Minibinder design against a Streptomyces pentapeptide repeat-containing protein

Target sequence: MPTDPRAAAALRAWADGTDTYLDVVRLDLSATDLSGADIALGLLCEADLRRARLIDTDLYRAHLEGAALDEADLTGATHDTASPARTWRPGSPTGERTSRP

Starting binder: SAMLRMRKAMVKFGRAVDAAAKNPGKAGEILAAFNEFRDKVAGRANEDHKRQLARILELIQSGDPKNYPEIVRLGIELFHSILRQ

Computed backbone of the complex, before any changes:
Amino acid sequence: MPTDPRAAAALRAWADGTDTYLDVVRLDLSATDLSGADIALGLLCEADLRRARLIDTDLYRAHLEGAALDEADLTGATHDTASPARTWRPGSPTGERTSRP
Amino acid sequence: SAMLRMRKAMVKFGRAVDAAAKNPGKAGEILAAFNEFRDKVAGRANEDHKRQLARILELIQSGDPKNYPEIVRLGIELFHSILRQ
């Protein structure tokens, strides 16, 4: 569970089925373990996900624009439509933008 | 809940399209996954949603992998539209 009470409440509401999709826009989820979570179609824009564990996490079409992913573990995560301006590599501990030519 | 089952069905549908993009032999699985998604949303779909479902089906039946990104995009837009009503 994240230490930020608002982030913890958002995760609980989603996990309990109160919310259909995860909404943590601009919330602090740093160092949170979301491995194996089903957060497809979630709203994570501008969330702090530094050092988060997202191993085998379903991020299908999740909105990650502006999220901080430094040192996050995205091994096995689905992300092909997660953020239009962002790319990442499986197994990278940092959320990475691919260099532009 | 019924809405969580709708989301899981939408994700399964999108994954079926992704699998077919990587392996054309799996294209037949797209329709099955779409039908499951359609079944899950049927009780909440208005007339506009039903027209969107028909359009998605037309794109699936075209058999053209160039339509796969649009199929997924339209499915997700439909899912969000149903949740907003």

All structures and effects on binding described here are computed predictions, not measurements.

Trial 1. The mutation p.Val72Thr replaces a valine on binder helix 4 that rests against target Arg61. Affinity is expected to stay about the same, so the starting design remains the reference. Threonine keeps the contact, probably because it is branched and sized like valine, while binder Arg7 loses contact with target Tyr21.

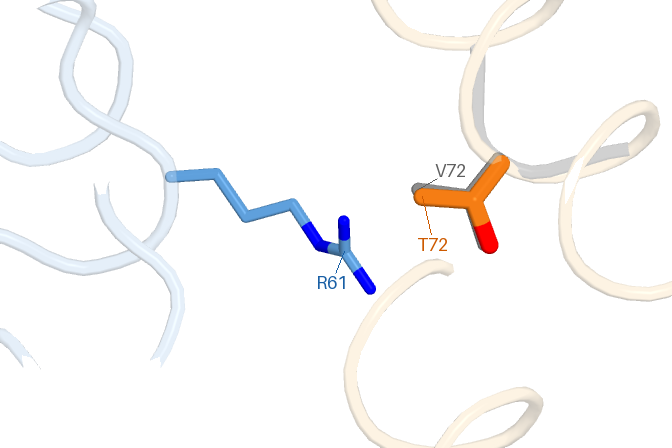
Binder p.Val72Thr beside target Arg61, with the old binder laid onto the new pose, the old side chain gray, the new one orange and target residues blue. The close-ups each come from a single predicted structure, whose polar contacts are dashed; some don't hold up in repeat predictions, and the text doesn't count them.

Trial 2. In p.Arg15Ser + p.Ile76Lys, the original helix 1 arginine forms a salt bridge with target Asp58, and the helix 4 isoleucine lies against target Leu41 and Arg61. The pair is expected to reduce affinity and is dropped. No reliable binding pose emerges. Either losing the bridge or putting charge into a hydrophobic contact could be responsible.

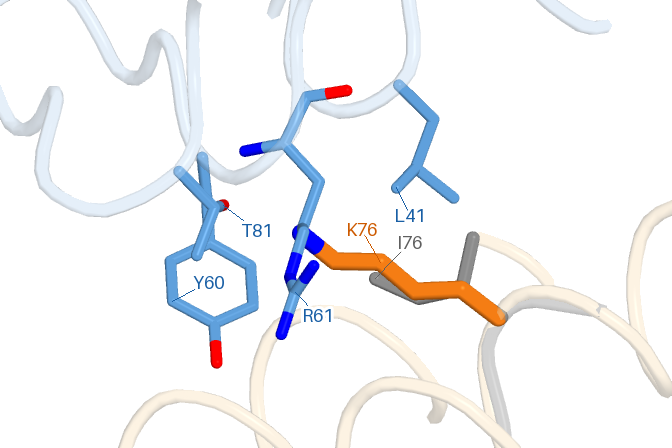
Binder p.Ile76Lys, laid onto the reference pose, near target Leu41, Tyr60 and Arg61.

Trial 3. Alone, p.Arg15Ser removes the arginine paired with target Asp58. Predicted affinity falls, and the reference stands. Again the binder cannot be placed confidently, suggesting that it relies on a charge pair that short, neutral serine cannot supply.

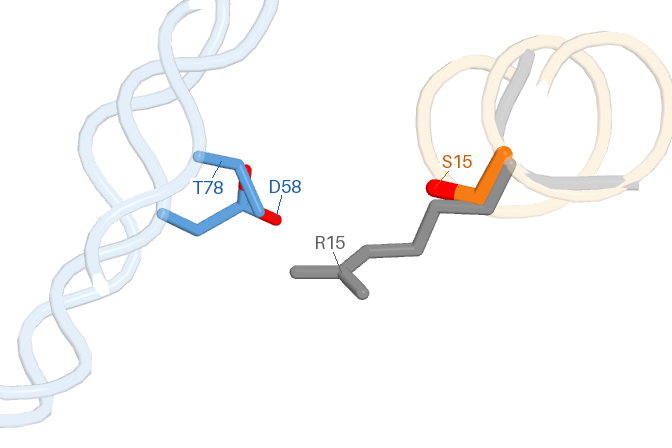
Binder p.Arg15Ser, laid onto the reference pose, near target Asp58 and Thr78.

Trial 4. On helix 4, p.His80Phe replaces a histidine that only grazes target Leu41. It is expected to enhance affinity greatly, and the variant becomes the reference. Phe80 packs against target Tyr21, which binder Arg7 no longer contacts. A nonpolar aromatic ring probably suits this tyrosine and leucine surface better than polar histidine does.

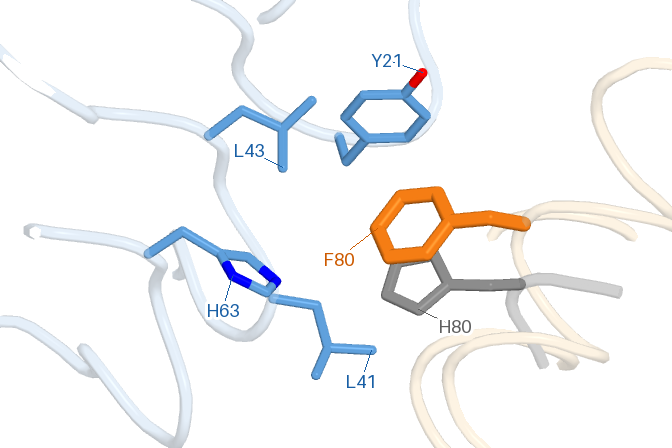
Binder p.His80Phe among target Tyr21, Leu41, Leu43 and His63.

Trial 5. With p.Phe80Leu, the ring lying against target Tyr21 gives way to an aliphatic side chain. Reduced affinity is expected, so Phe80 stays. Leucine still reaches Tyr21, which suggests that the ring's broad, flat shape matters beyond hydrophobicity alone.

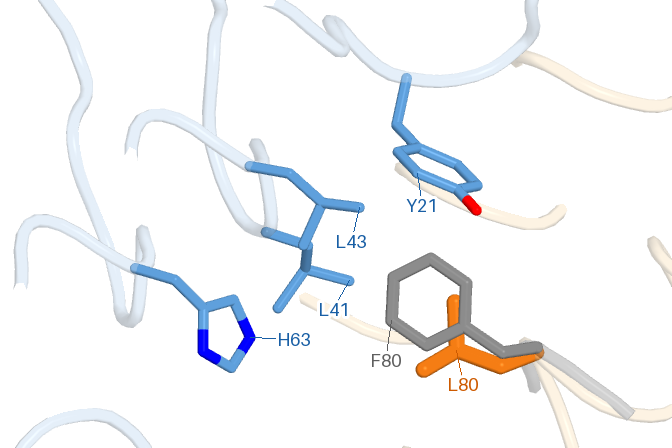
Binder p.Phe80Leu among target Tyr21, Leu41, Leu43 and His63.

Trial 6. The pair p.Val72Thr + p.Leu83Ala alters two helix 4 residues: the valine beside target Arg61 and the leucine against target Thr20 and Tyr21. Together they are expected to enhance affinity, and both enter the reference. Each keeps its partners, while binder Phe79 gains contact with target Thr20 and Tyr21, and binder Arg7 regains Tyr21. The smaller alanine may let its neighbors settle closer, although it is not tested alone.

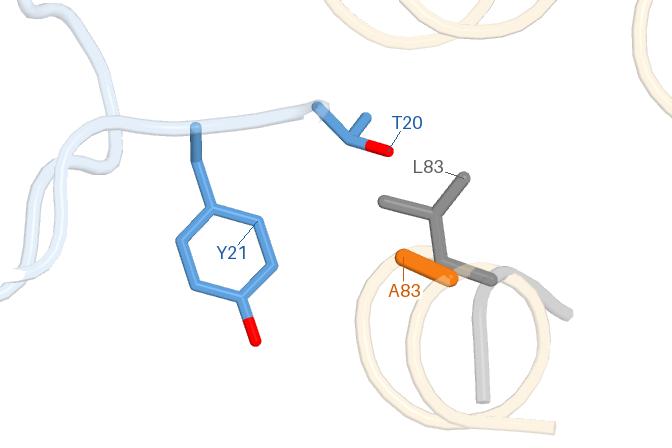
Binder p.Leu83Ala beside target Thr20 and Tyr21.

Trial 7. The mutation p.Phe79Leu removes a helix 4 ring that spans target Thr20, Tyr21 and Leu41. A large reduction in affinity is expected, and Phe79 is retained. Leucine merely brushes Leu41. Binder Arg7 now meets target Trp14, losing its packing with Thr20 and Tyr21 and its hydrogen bond to the Thr20 backbone. The ring probably both fills space and helps position the arginine.

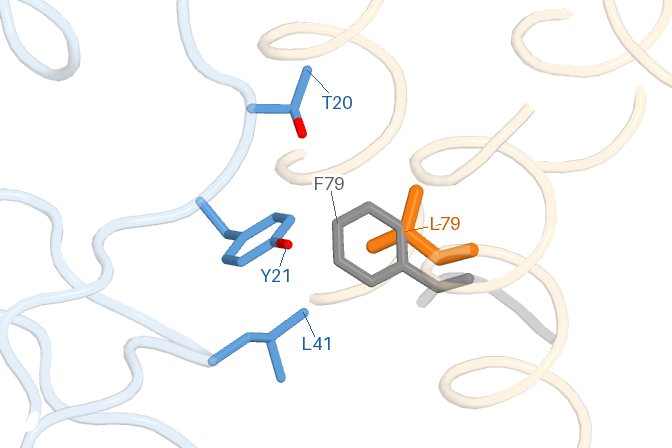
Binder p.Phe79Leu near target Thr20, Tyr21 and Leu41.

Trial 8. On helix 1, p.Leu4Ile + p.Lys8Arg replaces a leucine with no consistent target contact in the reference and a lysine just within reach of target Asp38. Expected affinity is essentially unchanged, and neither is adopted. Ile4 grazes target Gly17. Arg8 forms a salt bridge with Asp38, but binder Arg7 loses its hydrogen bond to that residue's backbone, so gain and loss may cancel.

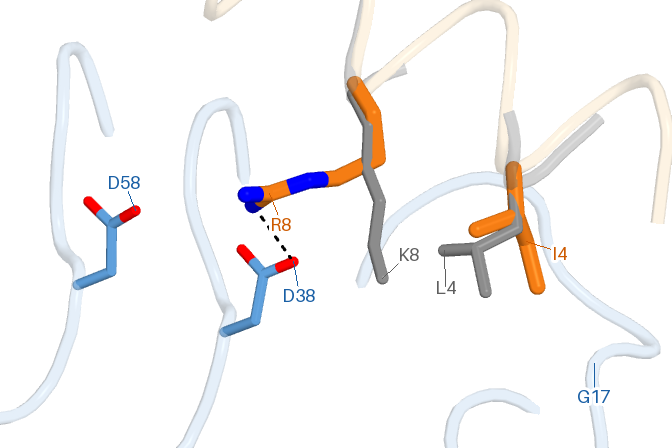
Binder p.Leu4Ile + p.Lys8Arg with target Gly17, Asp38 and Asp58.

Trial 9. With p.Thr72Tyr, a large aromatic residue replaces the threonine against target Arg61. This is expected to reduce affinity, leaving the reference as it is. Tyrosine also contacts Arg61, so the contacts do not explain the loss. The site may simply suit compact residues such as valine and threonine.

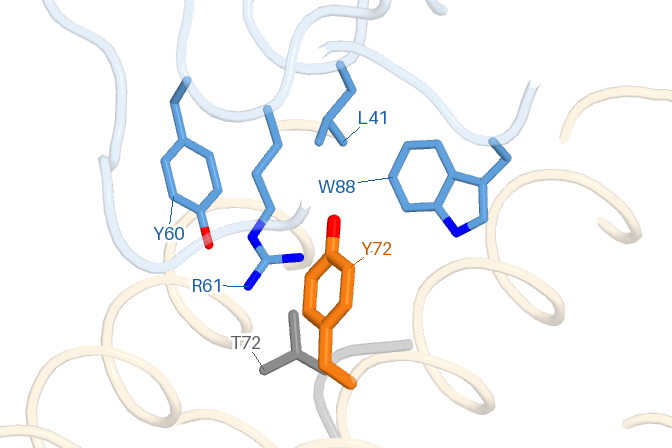
Binder p.Thr72Tyr near target Leu41, Tyr60, Arg61 and Trp88.

Trial 10. The pair p.Lys8Val + p.Arg84Ala removes two positive charges: the lysine skimming target Asp38 and a helix 4 arginine lightly touching target Tyr21 and Leu43. Affinity is expected to decline, and both are set aside. Val8 remains marginally in touch with Asp38, and Ala84 has no steady partner. Weaker attraction to the target's acidic residues is plausible, but neither mutation can be singled out.

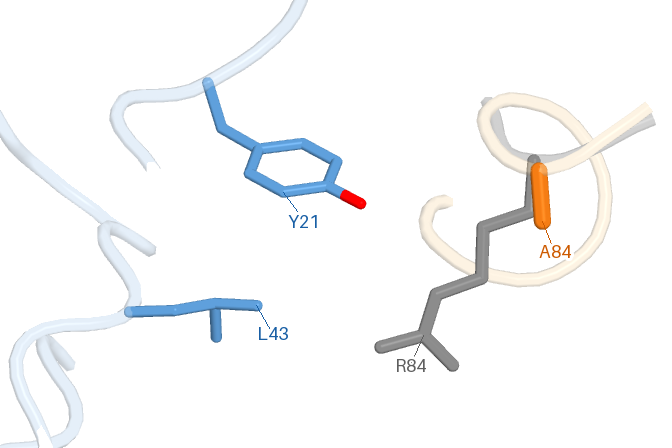
Binder p.Arg84Ala near target Tyr21 and Leu43.

Trial 11. The mutations p.Arg7Thr + p.Phe80Leu fall on helices 1 and 4. Arg7 hydrogen-bonds to the backbone of target Thr20, Asp38 and Ala40, forms a salt bridge with Asp38, and lies against Thr20 and Tyr21. Phe80 now contacts target Tyr21, Leu41 and Leu43. The pair is expected to reduce affinity sharply and is discarded. No dependable pose is found. Since p.Phe80Leu alone costs less in trial 5, losing the arginine's network probably adds to the damage.

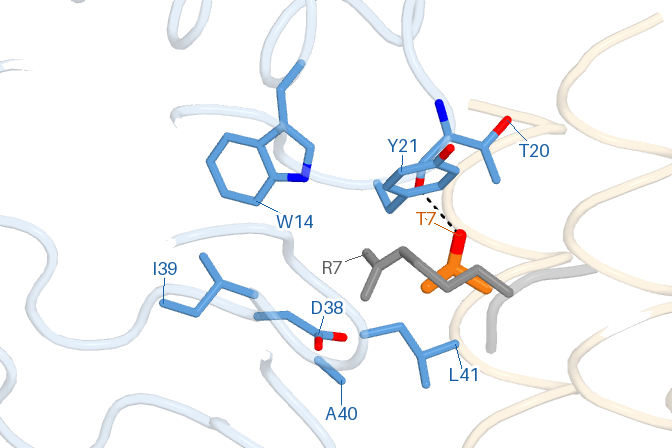
Binder p.Arg7Thr near target Thr20, Tyr21, Asp38 and Ala40.

Trial 12. With p.Phe80Lys, a flexible, charged chain replaces the ring on target Tyr21, Leu41 and Leu43. Predicted affinity drops steeply, so the reference holds. Lysine contacts Tyr21 and Leu41 and hydrogen-bonds to the Leu41 backbone, but no longer packs against Leu43. That bond apparently cannot repay losing the ring and placing charge on a largely nonpolar patch.

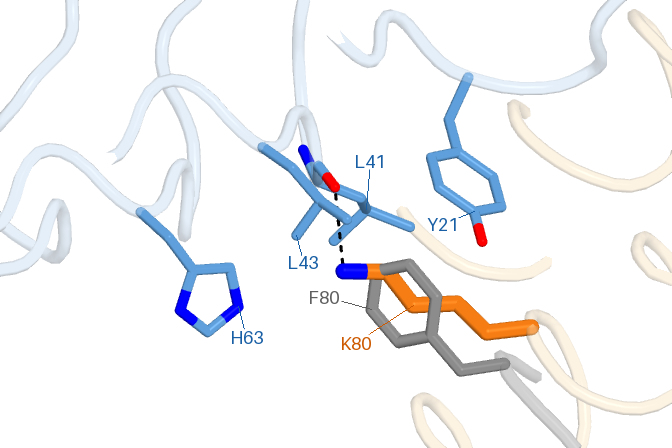
Binder p.Phe80Lys among target Tyr21, Leu41, Leu43 and His63.

Trial 13. In p.Val11Phe + p.Arg84Trp, aromatics replace the helix 1 valine nestled against target Ala40, Leu41 and Tyr60 and the arginine grazing target Tyr21 and Leu43. Greatly reduced affinity is expected, and neither is kept. The binding pose is uncertain. Crowding at position 11 is a plausible cause, although the tryptophan may contribute.

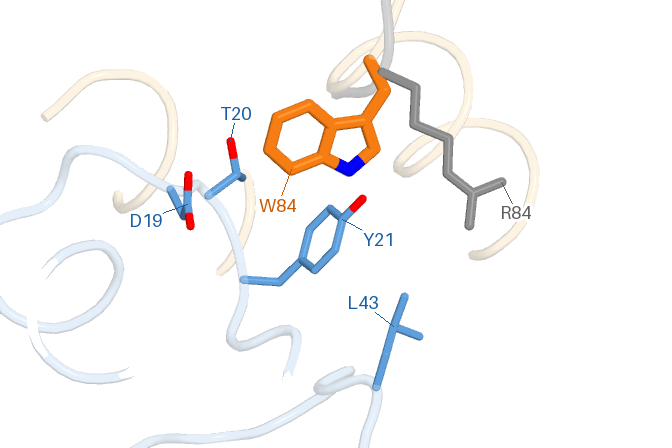
Binder p.Arg84Trp, laid onto the reference pose, near target Asp19, Thr20, Tyr21 and Leu43.

Trial 14. The pair p.Arg7Tyr + p.Ala83His changes the arginine linking target Thr20, Asp38 and Ala40 and the alanine against target Thr20 and Tyr21. It is expected to reduce affinity severely and is not carried forward. Tyr7 contacts target Thr20, Ala40 and Leu41 and retains the Ala40 backbone bond, but lacks the salt bridge and other backbone bonds. His83 touches only Tyr21, and binder Phe79 loses Thr20. Both lost polar bonds and added bulk at position 83 may count.

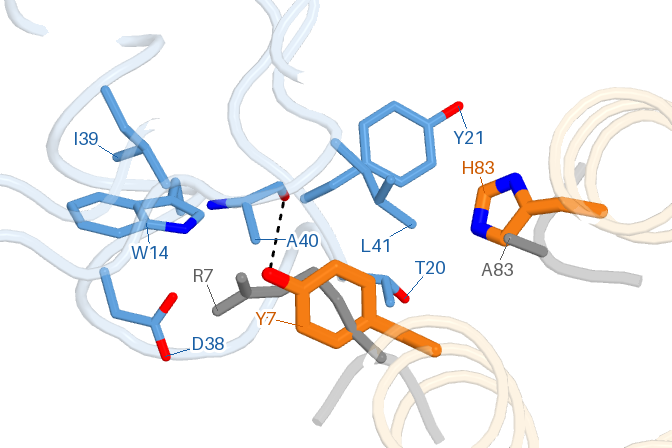
Binder p.Arg7Tyr + p.Ala83His near target Thr20, Tyr21, Asp38, Ala40 and Leu41.

Trial 15. On helix 1, p.Met3Leu + p.Arg7Trp replaces a methionine resting on target Thr20 and the arginine bonded to Asp38 and nearby target backbone. Expected affinity is far lower, and the reference is unchanged. Leu3 keeps Thr20. Trp7 contacts target Thr20, Asp38 and Ala40, but of its polar links only the Ala40 backbone bond survives. Binder Phe79 loses Thr20, and binder Ala83 loses both Thr20 and Tyr21. The likeliest reading is that a ring cannot replace arginine's charge and hydrogen-bond donors.

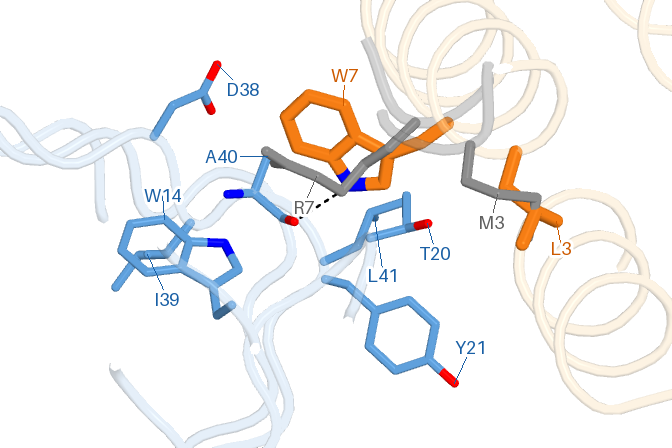
Binder p.Met3Leu + p.Arg7Trp near target Thr20, Tyr21, Asp38 and Ala40.

Trial 16. Also on helix 1, p.Met6Ala + p.Lys8Arg replaces a methionine with no steady target partner and the lysine skimming target Asp38. Enhanced affinity is expected, making this variant the reference. Ala6 has no steady partner either, and Arg8 only brushes Asp38. Binder Leu4 gains contact with target Thr20, while binder Ala83 loses Thr20 and Tyr21. These shifts do not clearly explain the gain, and neither mutation is tested alone.

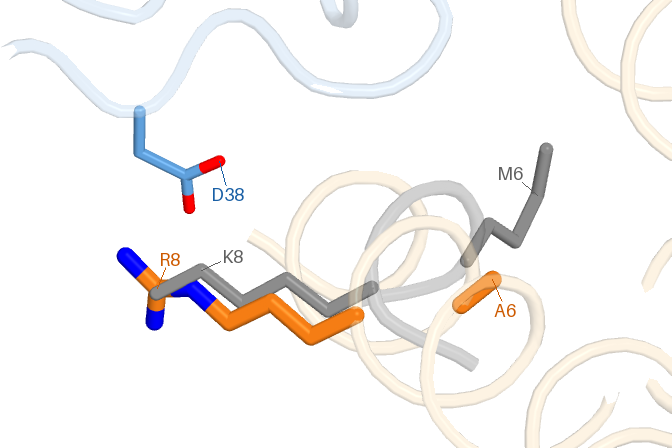
Binder p.Met6Ala + p.Lys8Arg with target Asp38.

Trial 17. The pair p.Leu4Gln + p.Phe80Leu alters the leucine now against target Thr20 and the ring covering target Tyr21, Leu41 and Leu43. It is expected to reduce affinity greatly and is dropped. Gln4 keeps Thr20 and hydrogen-bonds to the backbone of target Asp19, while Leu80 retains only Tyr21. Binder Arg7 picks up Leu41, and binder Ala83 regains Thr20. These additions apparently cannot offset poorer coverage at position 80, and glutamine may carry its own cost.

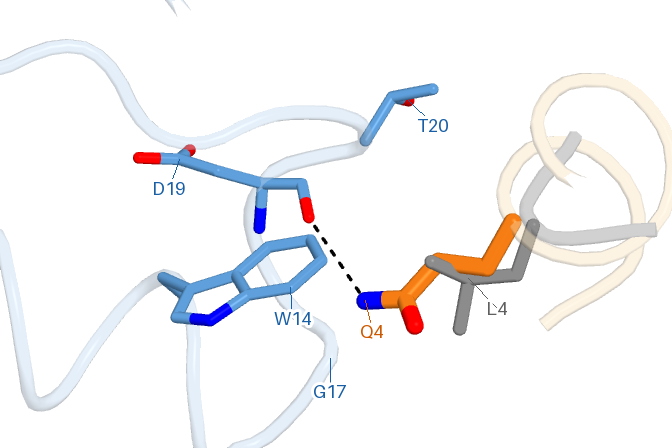
Binder p.Leu4Gln near target Trp14, Gly17, Asp19 and Thr20.

Trial 18. With p.Leu4Lys + p.Phe80Ala, the residue against target Thr20 becomes charged, and the side chain on target Tyr21, Leu41 and Leu43 shrinks to a methyl. Reduced affinity is expected, so the reference stays. Lys4 contacts target Trp14 and Gly17 and hydrogen-bonds to the Trp14 backbone, while binder Arg15 gains a hydrogen bond to target Thr78. Ala80 scarcely reaches Tyr21, and binder Phe79 loses Leu41. The new bonds may partly compensate for the missing ring.

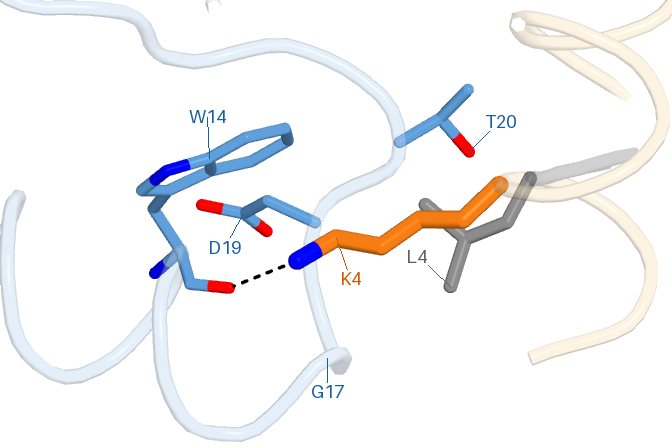
Binder p.Leu4Lys near target Trp14, Gly17, Asp19 and Thr20.

The best design overall comes from trial 16 and carries p.Met6Ala + p.Lys8Arg + p.Val72Thr + p.His80Phe + p.Leu83Ala. Its interface is modelled with confidence, and its predicted affinity is far above that of the starting binder.

Final binder: SAMLRARRAMVKFGRAVDAAAKNPGKAGEILAAFNEFRDKVAGRANEDHKRQLARILELIQSGDPKNYPEITRLGIELFFSIARQ

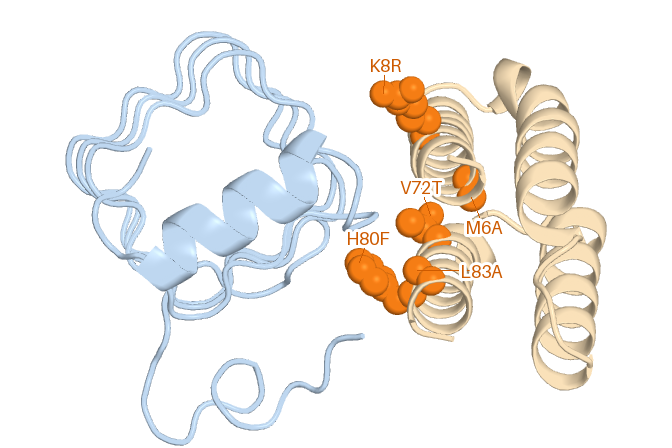
The final complex, with the target pale blue, the binder pale orange and side chains that differ from the start as orange spheres.

The predictions favor a binder that meets this target's loops with polar anchors on helix 1 and aromatic packing on helix 4. On helix 1, they favor arginine at position 7, for target Asp38 and the Thr20 and Ala40 backbone, and at position 15, for target Asp58. Between them, compact binder Val11 fits against target Ala40, Leu41 and Tyr60. Binder Gly14 and Asp18 also hydrogen-bond to Tyr60, and Asp18 pairs with target Arg61, though neither position is varied.

On helix 4, the predictions favor phenylalanines at 79 and 80, which together cover target Thr20, Tyr21, Leu41 and Leu43. The best design supports them with Ile76, a compact residue at 72 and a small one at 83. The changes to avoid are replacing either anchoring arginine, trading either ring for leucine, and putting lysine at 80 or tyrosine at 72. Bulk at 11 and charge at 76 are also suspect, though tested only in pairs. Wherever Phe80 is removed, new hydrogen bonds fail to restore predicted affinity.